# Substitutions in a minibinder against a Dermacoccus transcriptional repressor

Target, a transcriptional repressor from Dermacoccus: MLATRGALARPGASGDDGGVGEAKSRVEAAVERLRAAGERLTPGRRAVIEVLDADSRHLDAEAIATAVADLEPGVHRATIYRSLQALVDKGIVRHTHVPGGATIYHLASLEQLCAAGDDAAEDAHSGHAGHGHAHLQCVRCERFTDVAVEEFTPLVARIRELTGFSVDAQHAALLGVCAECAARKADEDDV

Starting minibinder: SGVAGDRAFAAAQELRKDAKTPEERLLRLQLARIAYEYAYMQYWIEKGEAPGEERERARRKIEEAEREKREAEREMEELKEELRRGQ

Folding the sequences together gives this model.
Amino acid sequence: MLATRGALARPGASGDDGGVGEAKSRVEAAVERLRAAGERLTPGRRAVIEVLDADSRHLDAEAIATAVADLEPGVHRATIYRSLQALVDKGIVRHTHVPGGATIYHLASLEQLCAAGDDAAEDAHSGHAGHGHAHLQCVRCERFTDVAVEEFTPLVARIRELTGFSVDAQHAALLGVCAECAARKADEDDV
Amino acid sequence: SGVAGDRAFAAAQELRKDAKTPEERLLRLQLARIAYEYAYMQYWIEKGEAPGEERERARRKIEEAEREKREAEREMEELKEELRRGQ
Repeated sequence: MLATRGALARPGASGDDGGVGEAKSRVEAAVERLRAAGERLTPGRRAVIEVLDADSRHLDAEAIATAVADLEPGVHRATIYRSLQALVDKGIVRHTHVPGGATIYHLASLEQLCAAGDDAAEDAHSGHAGHGHAHLQCVRCERFTDVAVEEFTPLVARIRELTGFSVDAQHAALLGVCAECAARKADEDDV
Repeated sequence: SGVAGDRAFAAAQELRKDAKTPEERLLRLQLARIAYEYAYMQYWIEKGEAPGEERERARRKIEEAEREKREAEREMEELKEELRRGQ
């Protein structure tokens, strides 16, 4: 049986997710979550889940569409994007906006997929620590720094107060200048 | 999907307006790119749902959103390069 094309299939380091309570696979947990939400498991939704479960890093929508087309040739691009949107809406697929790059998608962790719906959302709103990160990228050296999402809680609250907007800090990366690069510029300015 | 796409596209156009600092401009370009990408996906969905003549309009919107997304990406890369050089 031929595997998918090897263009992007690299063994990646698994995340540092805990193994506690893991079922046999994230695919099974994702399917169970989808069914619990009353949704049908269509060929498009299954293909997207399977593509994102492969041990690849994060994929943008075009890469997902390409991989799904290889896996399920009968699934058209509109169906792929509709499936992706539905999975994101149900919290089964998460996304991150990379500065200067496409939005990247990945399956929710086993913990997230197995969490009770409203209770888990309520705990996340209270800012309980330990699982979410926002990303900062330095425009000068391009290194990423992760920040615990709860450090953004005061900002999110203030923006909601000022605008009514509910910001999701886990789904964005912010651009800035890291301390190392800022220190180098300060030294140059003293000259 | 078409309505959602049009709303996102318009938001991206607003984000492209003048910024006061290079850092603000870079952030606005990133947000615009995200919005164009969302519009692009919504227009693909619209095309798949649209009958005949409406399908061609959706196709043109897909092309426009993709074009604007690429332009935002190019502008962002130019600005990042300028910031990397320190001016």

All structures and binding effects were predicted from computer-generated interfaces, and none was measured.

## Step 1: R33K/I34T/W44E

R33K/I34T/W44E made binding far less likely, by the model, so the starting design remained the template for further substitutions. In binder helix 2, Arg33 had hydrogen-bonded to the backbone of target Gly101, Ile34 had touched target His97, and Trp44 had lain against target Arg77 and Tyr81. The variant could not be placed reliably, and no single substitution could be blamed.

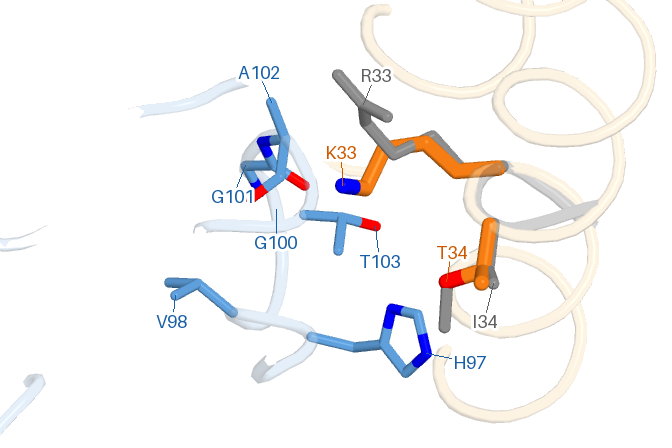
R33K/I34T near target His97, Gly101 and Ala102, with old side chains in gray, new ones in orange and target residues in blue. The close-ups each come from a single predicted structure, whose polar contacts are dashed; some don't hold up in repeat predictions, and the text doesn't count them.

## Step 2: E14I

E14I raised the predicted likelihood of binding and entered the template. In binder helix 1, Glu14 had lacked a steady partner, whereas Ile14 rested on target Leu162. The binder shifted: its Arg7 reached target Gly164 and Phe165, its Ala8 also met Phe165, and its Gln30 left target Pro99. Replacing a carboxylate with a branched hydrocarbon probably helped seat helix 1 on this nonpolar surface.

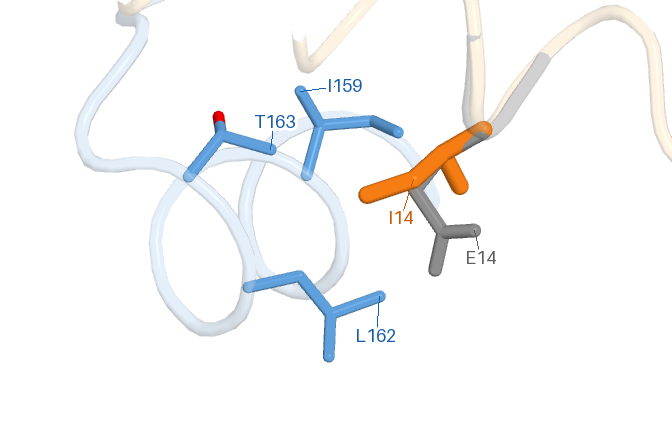
E14I beside target Ile159, Leu162 and Thr163.

## Step 3: E78R

With E78R, the model judged binding far less likely, and the substitution was dropped. Glu78, in binder helix 3, had made no lasting target contact, yet the charge reversal left no dependable binding arrangement. The contacts did not explain this.

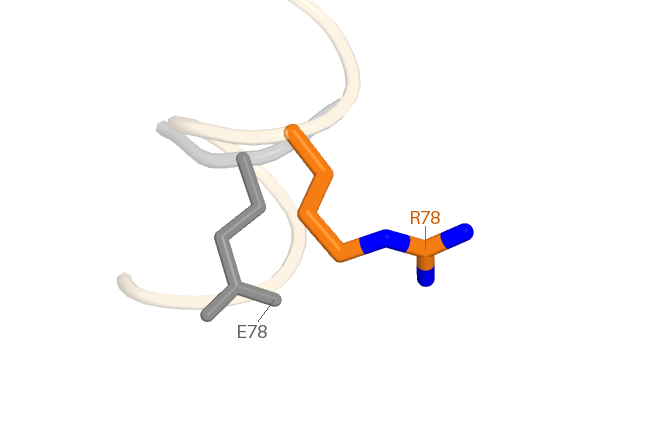
E78R, with no target residue close enough to show.

## Step 4: E24D

E24D lowered the modelled chance of binding and was not kept. Neither side chain, in binder helix 2, engaged the target consistently. Binder Gln30 gained a hydrogen bond to the backbone of target Ala173, but binder Arg7 and Ala10 lost contacts along target Thr163 to Phe165, suggesting an indirect effect.

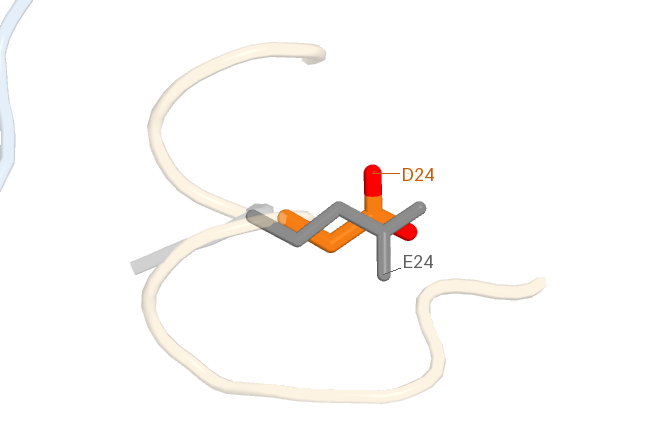
E24D, with no target residue within drawing range.

## Step 5: A8L/R84D/Q87P

The A8L/R84D/Q87P variant was far less likely to bind, by the model, and was discarded. Binder Leu8 touched target Phe165, as alanine had. Near the binder's C-terminus, Asp84 traded a salt bridge with target Glu142 for contact with target Arg140 and a backbone hydrogen bond to target Lys185, while Pro87 lost glutamine's hold on that lysine. The binder moved, and its Arg7 and Ala10 again lost contacts.

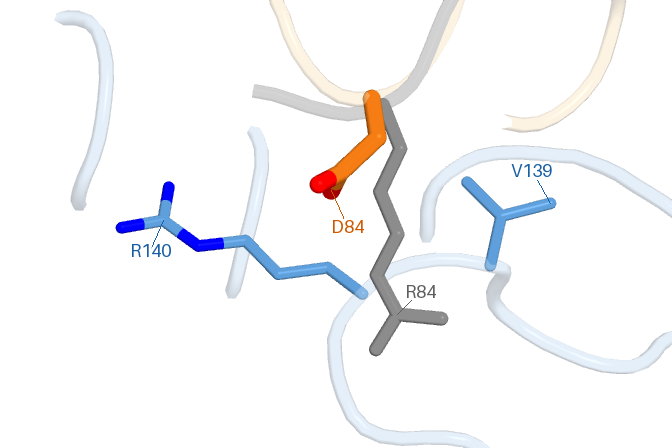
R84D beside target Val139 and Arg140.

## Step 6: Q42S

Q42S sharply reduced the predicted likelihood of binding, leaving the template unchanged. Gln42, in binder helix 2, had hydrogen-bonded to target Gln85, which serine only grazed. Glutamine's length was probably needed to span the gap. Binder Glu37 gained contact with target Ala102, but helix 1 lost contacts along target Thr163 to Phe165.

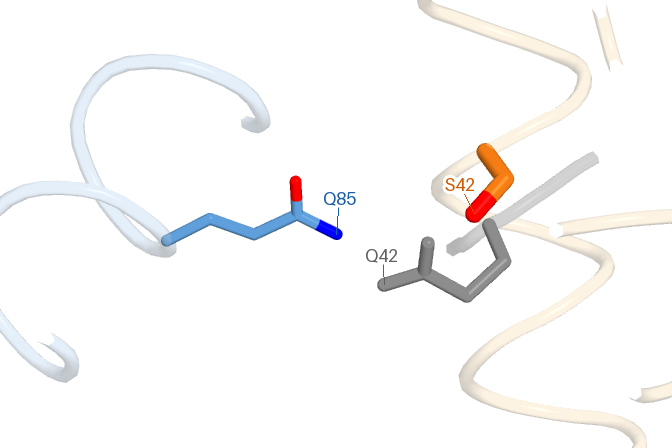
Q42S opposite target Gln85.

## Step 7: L26M/E37L/E49G

After L26M/E37L/E49G, binding was computed to be far less likely, and the set was dropped. No reliable complex emerged. In the template, binder Leu26 had touched target Leu175, binder Glu37 had hydrogen-bonded to target Thr103, including its backbone, and binder Glu49 had brushed target Arg82. Leucine's side chain could not supply those bonds and glycine may have loosened helix 2, but neither effect was isolated.

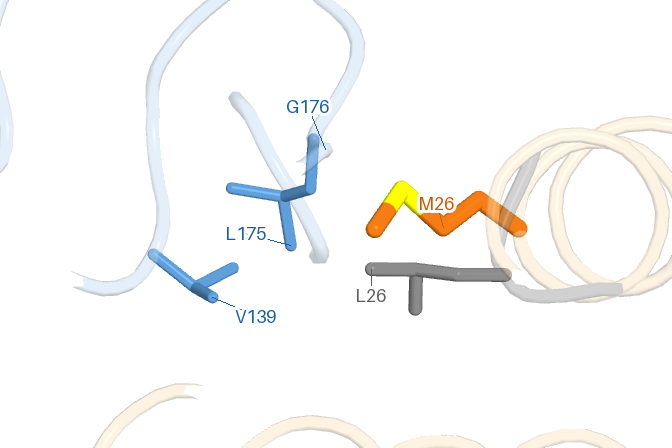
L26M near target Val139, Leu175 and Gly176.

## Step 8: R7H/Y40K/L83I

The model found R7H/Y40K/L83I far less likely to bind, and the template stood. Binder Arg7 had lain along target Thr163 to Phe165, binder Tyr40 had hydrogen-bonded to target Glu62 and touched target Tyr81, and binder Leu83 had met target Val177. All three binder helices changed together and the variant's placement was uncertain, so the cause remained open.

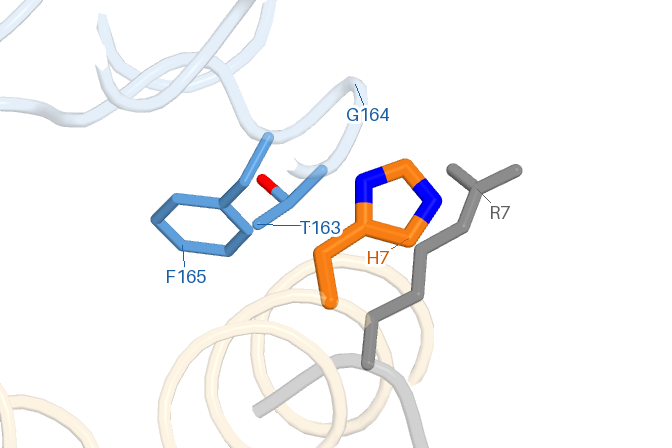
R7H beside target Thr163, Gly164 and Phe165.

## Step 9: R33H/Y38K/E49D

The model found R33H/Y38K/E49D more likely to bind, and these helix 2 substitutions joined E14I in the template. Binder Asp49 formed a salt bridge with target Arg82, which glutamate had scarcely touched. Binder Lys38 kept tyrosine's contact with target Phe165, whereas binder His33 gave up the hydrogen bond to target Gly101. Elsewhere, binder Glu37 met target Ala102 and binder Arg7 left Phe165. The salt bridge may have outweighed the losses, but E49D was never tested alone.

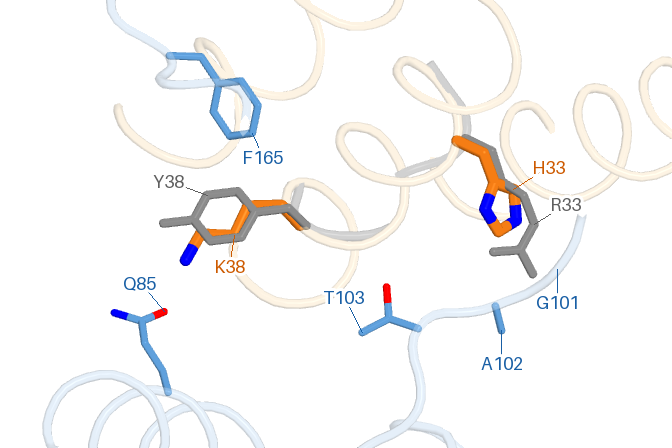
R33H/Y38K with target Gly101, Ala102 and Phe165.

## Step 10: I14F/M41W/I45F

I14F/M41W/I45F gave a much lower predicted chance of binding and was set aside. Binder Ile14 had fitted against target Ile159 and Leu162, binder Met41 against target Tyr81, and binder Ile45 against target Tyr81 and Arg82. No trustworthy arrangement was found, perhaps because the aromatic rings crowded surfaces already in contact.

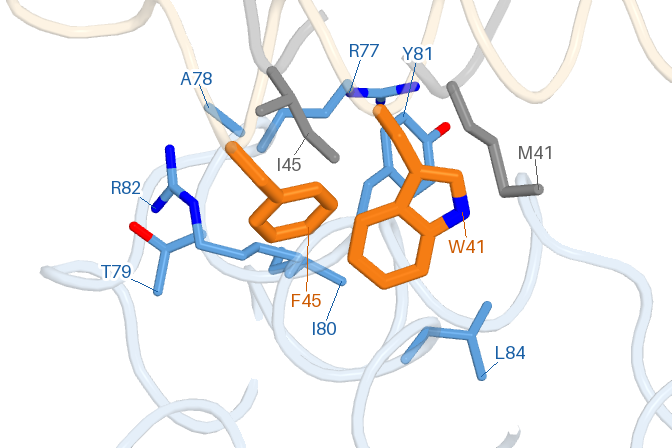
M41W/I45F facing target Arg77, Tyr81 and Arg82.

## Step 11: Y40I

Y40I left the modelled likelihood of binding about the same, and the template kept tyrosine. Binder Ile40 lost both the hydrogen bond to target Glu62 and the contact with target Tyr81, while binder Met76 parted from target Gly100. These interactions appeared dispensable.

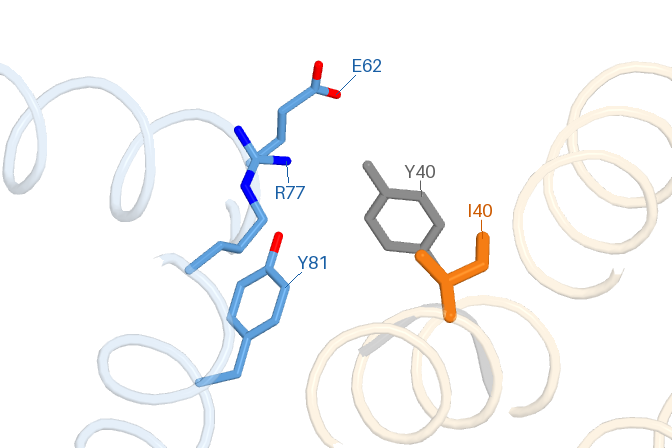
Y40I near target Glu62, Arg77 and Tyr81.

## Step 12: A10H/A11E/R84K

With A10H/A11E/R84K, binding became far less likely by the model, and none was retained. Binder Ala10 and Ala11 had nestled against target Thr163, with Ala11 also meeting target Phe165. Their larger, polar replacements held neither, and neighbouring helix 1 contacts disappeared, suggesting a poor fit. Binder Lys84 still touched target Val139 but hydrogen-bonded to target Arg140 instead; its contribution could not be separated.

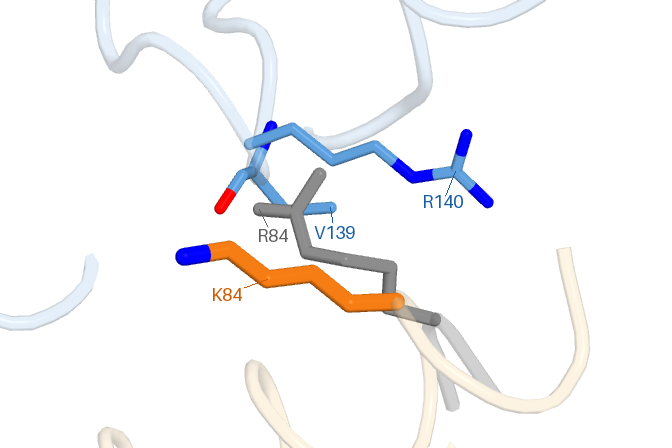
R84K next to target Val139 and Arg140.

## Step 13: R7F

R7F was predicted to make binding less likely and was not adopted. Binder Phe7 covered target Gly164 and Phe165, whereas arginine had covered Thr163 and Gly164. Helix 2 gained some interactions, but binder Leu27 and Leu83 left target Phe152 and Val177, respectively. These distant nonpolar losses may have outweighed the gains.

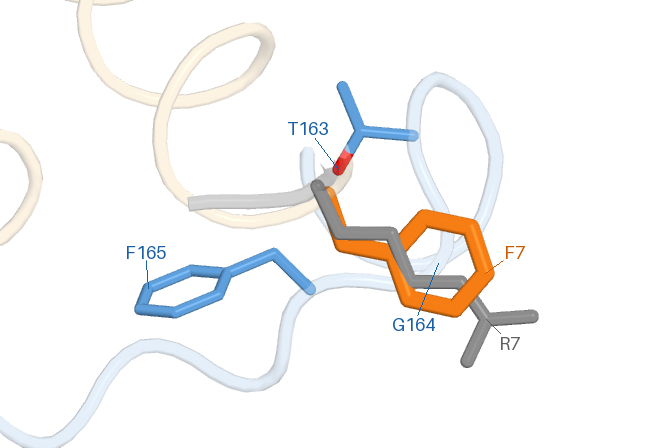
R7F alongside target Thr163, Gly164 and Phe165.

## Step 14: L31A

L31A reduced the computed chance of binding, so leucine stayed. Leu31, in binder helix 2, had only skimmed target Leu155, Val167 and Leu174, and alanine had no steady partner. Binder Ala10 and Ala11 also left target Thr163, and binder Leu27 left target Phe152. Leucine's bulk may therefore have supported the surrounding interface.

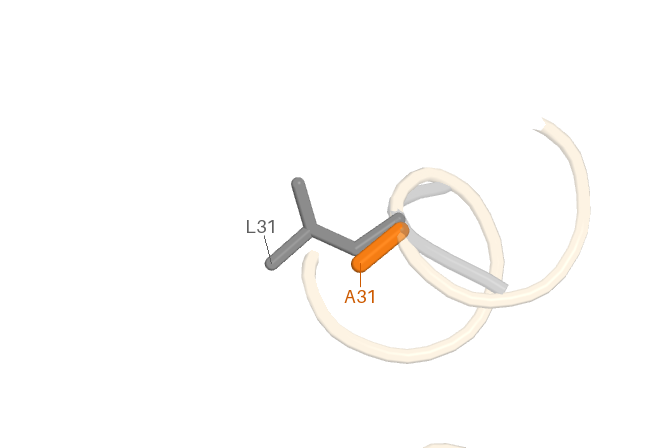
L31A, with no target residue near enough to appear.

## Step 15: Y40D

Y40D made the design far less likely to bind, by the model, and was rejected. The variant could not be positioned with confidence. Because isoleucine had been tolerated at this binder position, losing tyrosine's contacts seemed an insufficient explanation. Repulsion between binder Asp40 and target Glu62, or aspartate's weak tendency to form helices, was more plausible.

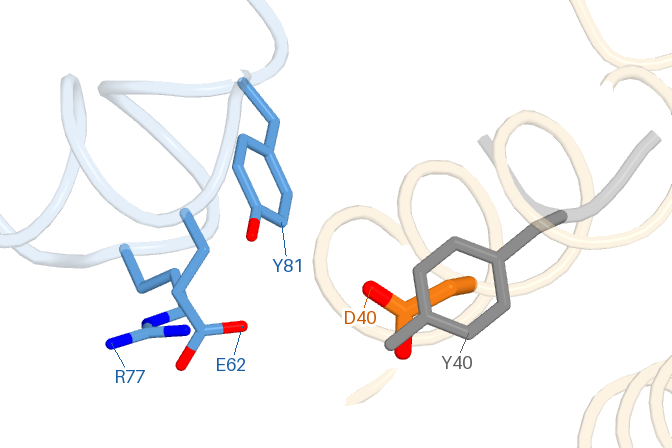
Y40D near target Glu62, Arg77 and Tyr81.

## Step 16: Q30W

Under Q30W, the predicted likelihood of binding fell, and the template was retained. Gln30, in binder helix 2, had hydrogen-bonded to the backbone of target Gly100 and Leu175. Tryptophan spread across target His97 to Gly100, Ala173 and Leu175, bonding instead to the backbone of target Val98. Binder Arg7, Ala8 and Ala10 lost contacts, so accommodating the ring apparently came at the expense of helix 1.

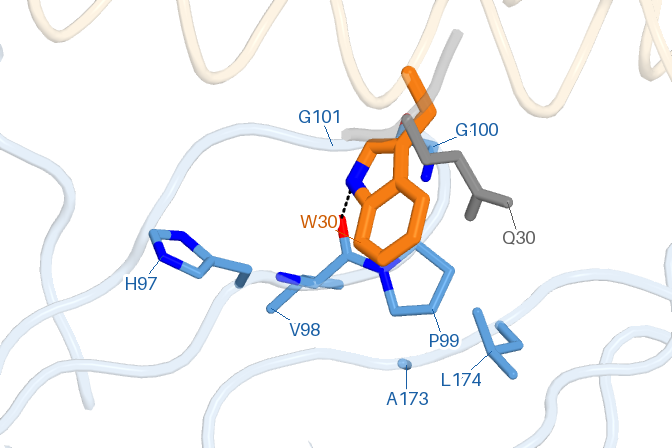
Q30W among target His97, Val98, Pro99, Gly100 and Ala173.

## Step 17: L26I/M41I/W44E

L26I/M41I/W44E greatly lowered the modelled chance of binding and was dropped. Binder Leu26 had rested on target Leu175, binder Met41 on target Tyr81, and binder Trp44 on target Arg77 and Tyr81. As in step 1, which also included W44E, no credible complex resulted. Losing the indole ring was a plausible shared cause, although it was never examined alone.

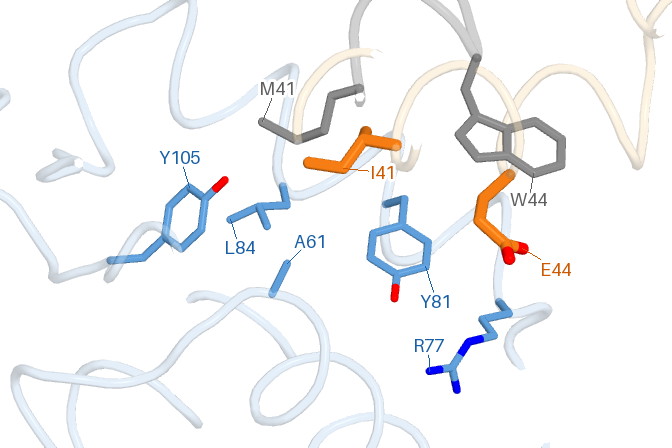
M41I/W44E near target Arg77, Tyr81 and Leu84.

## Step 18: A8T/G86Q/Q87D

By the model, A8T/G86Q/Q87D was far less likely to bind, and it was not carried forward. In the binder's tail, Gln86 only brushed target Lys185, with which Asp87 made a backbone hydrogen bond. Binder Thr8 lost alanine's contact with target Phe165, and binder Arg7, Ala10 and Ala11 also shed contacts. Disturbance of helix 1 may have outweighed new helix 2 interactions with target Ala78 and Arg82.

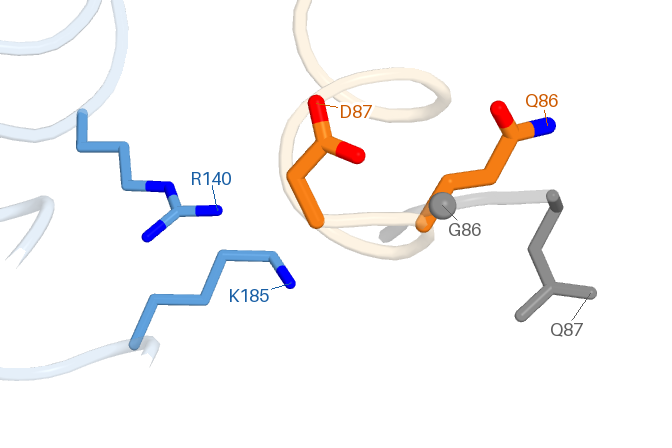
G86Q/Q87D beside target Arg140 and Lys185.

## E14I/R33H/Y38K/E49D and the target's preferences

The best design combined steps 2 and 9 and was far more likely to bind than the starting design, by the model.

Final sequence: SGVAGDRAFAAAQILRKDAKTPEERLLRLQLAHIAYEKAYMQYWIEKGDAPGEERERARRKIEEAEREKREAEREMEELKEELRRGQ

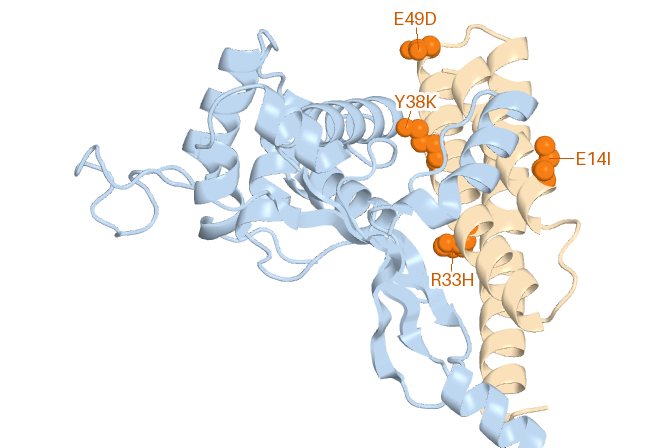
The final complex, with the target in pale blue, the binder in pale orange and the E14I/R33H/Y38K/E49D side chains as orange spheres.

In binder helix 1, the predictions favored an aliphatic Ile14 against target Ile159 and Leu162, and arginine over phenylalanine at position 7. Small alanines at positions 8, 10 and 11 appeared to suit target Thr163 and Phe165, although they were changed only in combinations.

In binder helix 2, the predictions favored glutamines at positions 30 and 42, hydrogen-bonding to the target's backbone and Gln85, respectively, and leucine's bulk at position 31. Contacts and combined substitutions more tentatively supported binder Glu37 at target Thr103, binder Asp49 at target Arg82, binder Leu26 at target Leu175, and the binder's nonpolar Met41, Trp44 and Ile45 around target Tyr81.

The predictions disfavored aspartate at binder position 40 near target Glu62, tryptophan at 30, serine at 42, and most changes that cost helix 1 its contacts. Even binder Glu24 and Glu78, which had no steady target partner, were preferred to the replacements tried.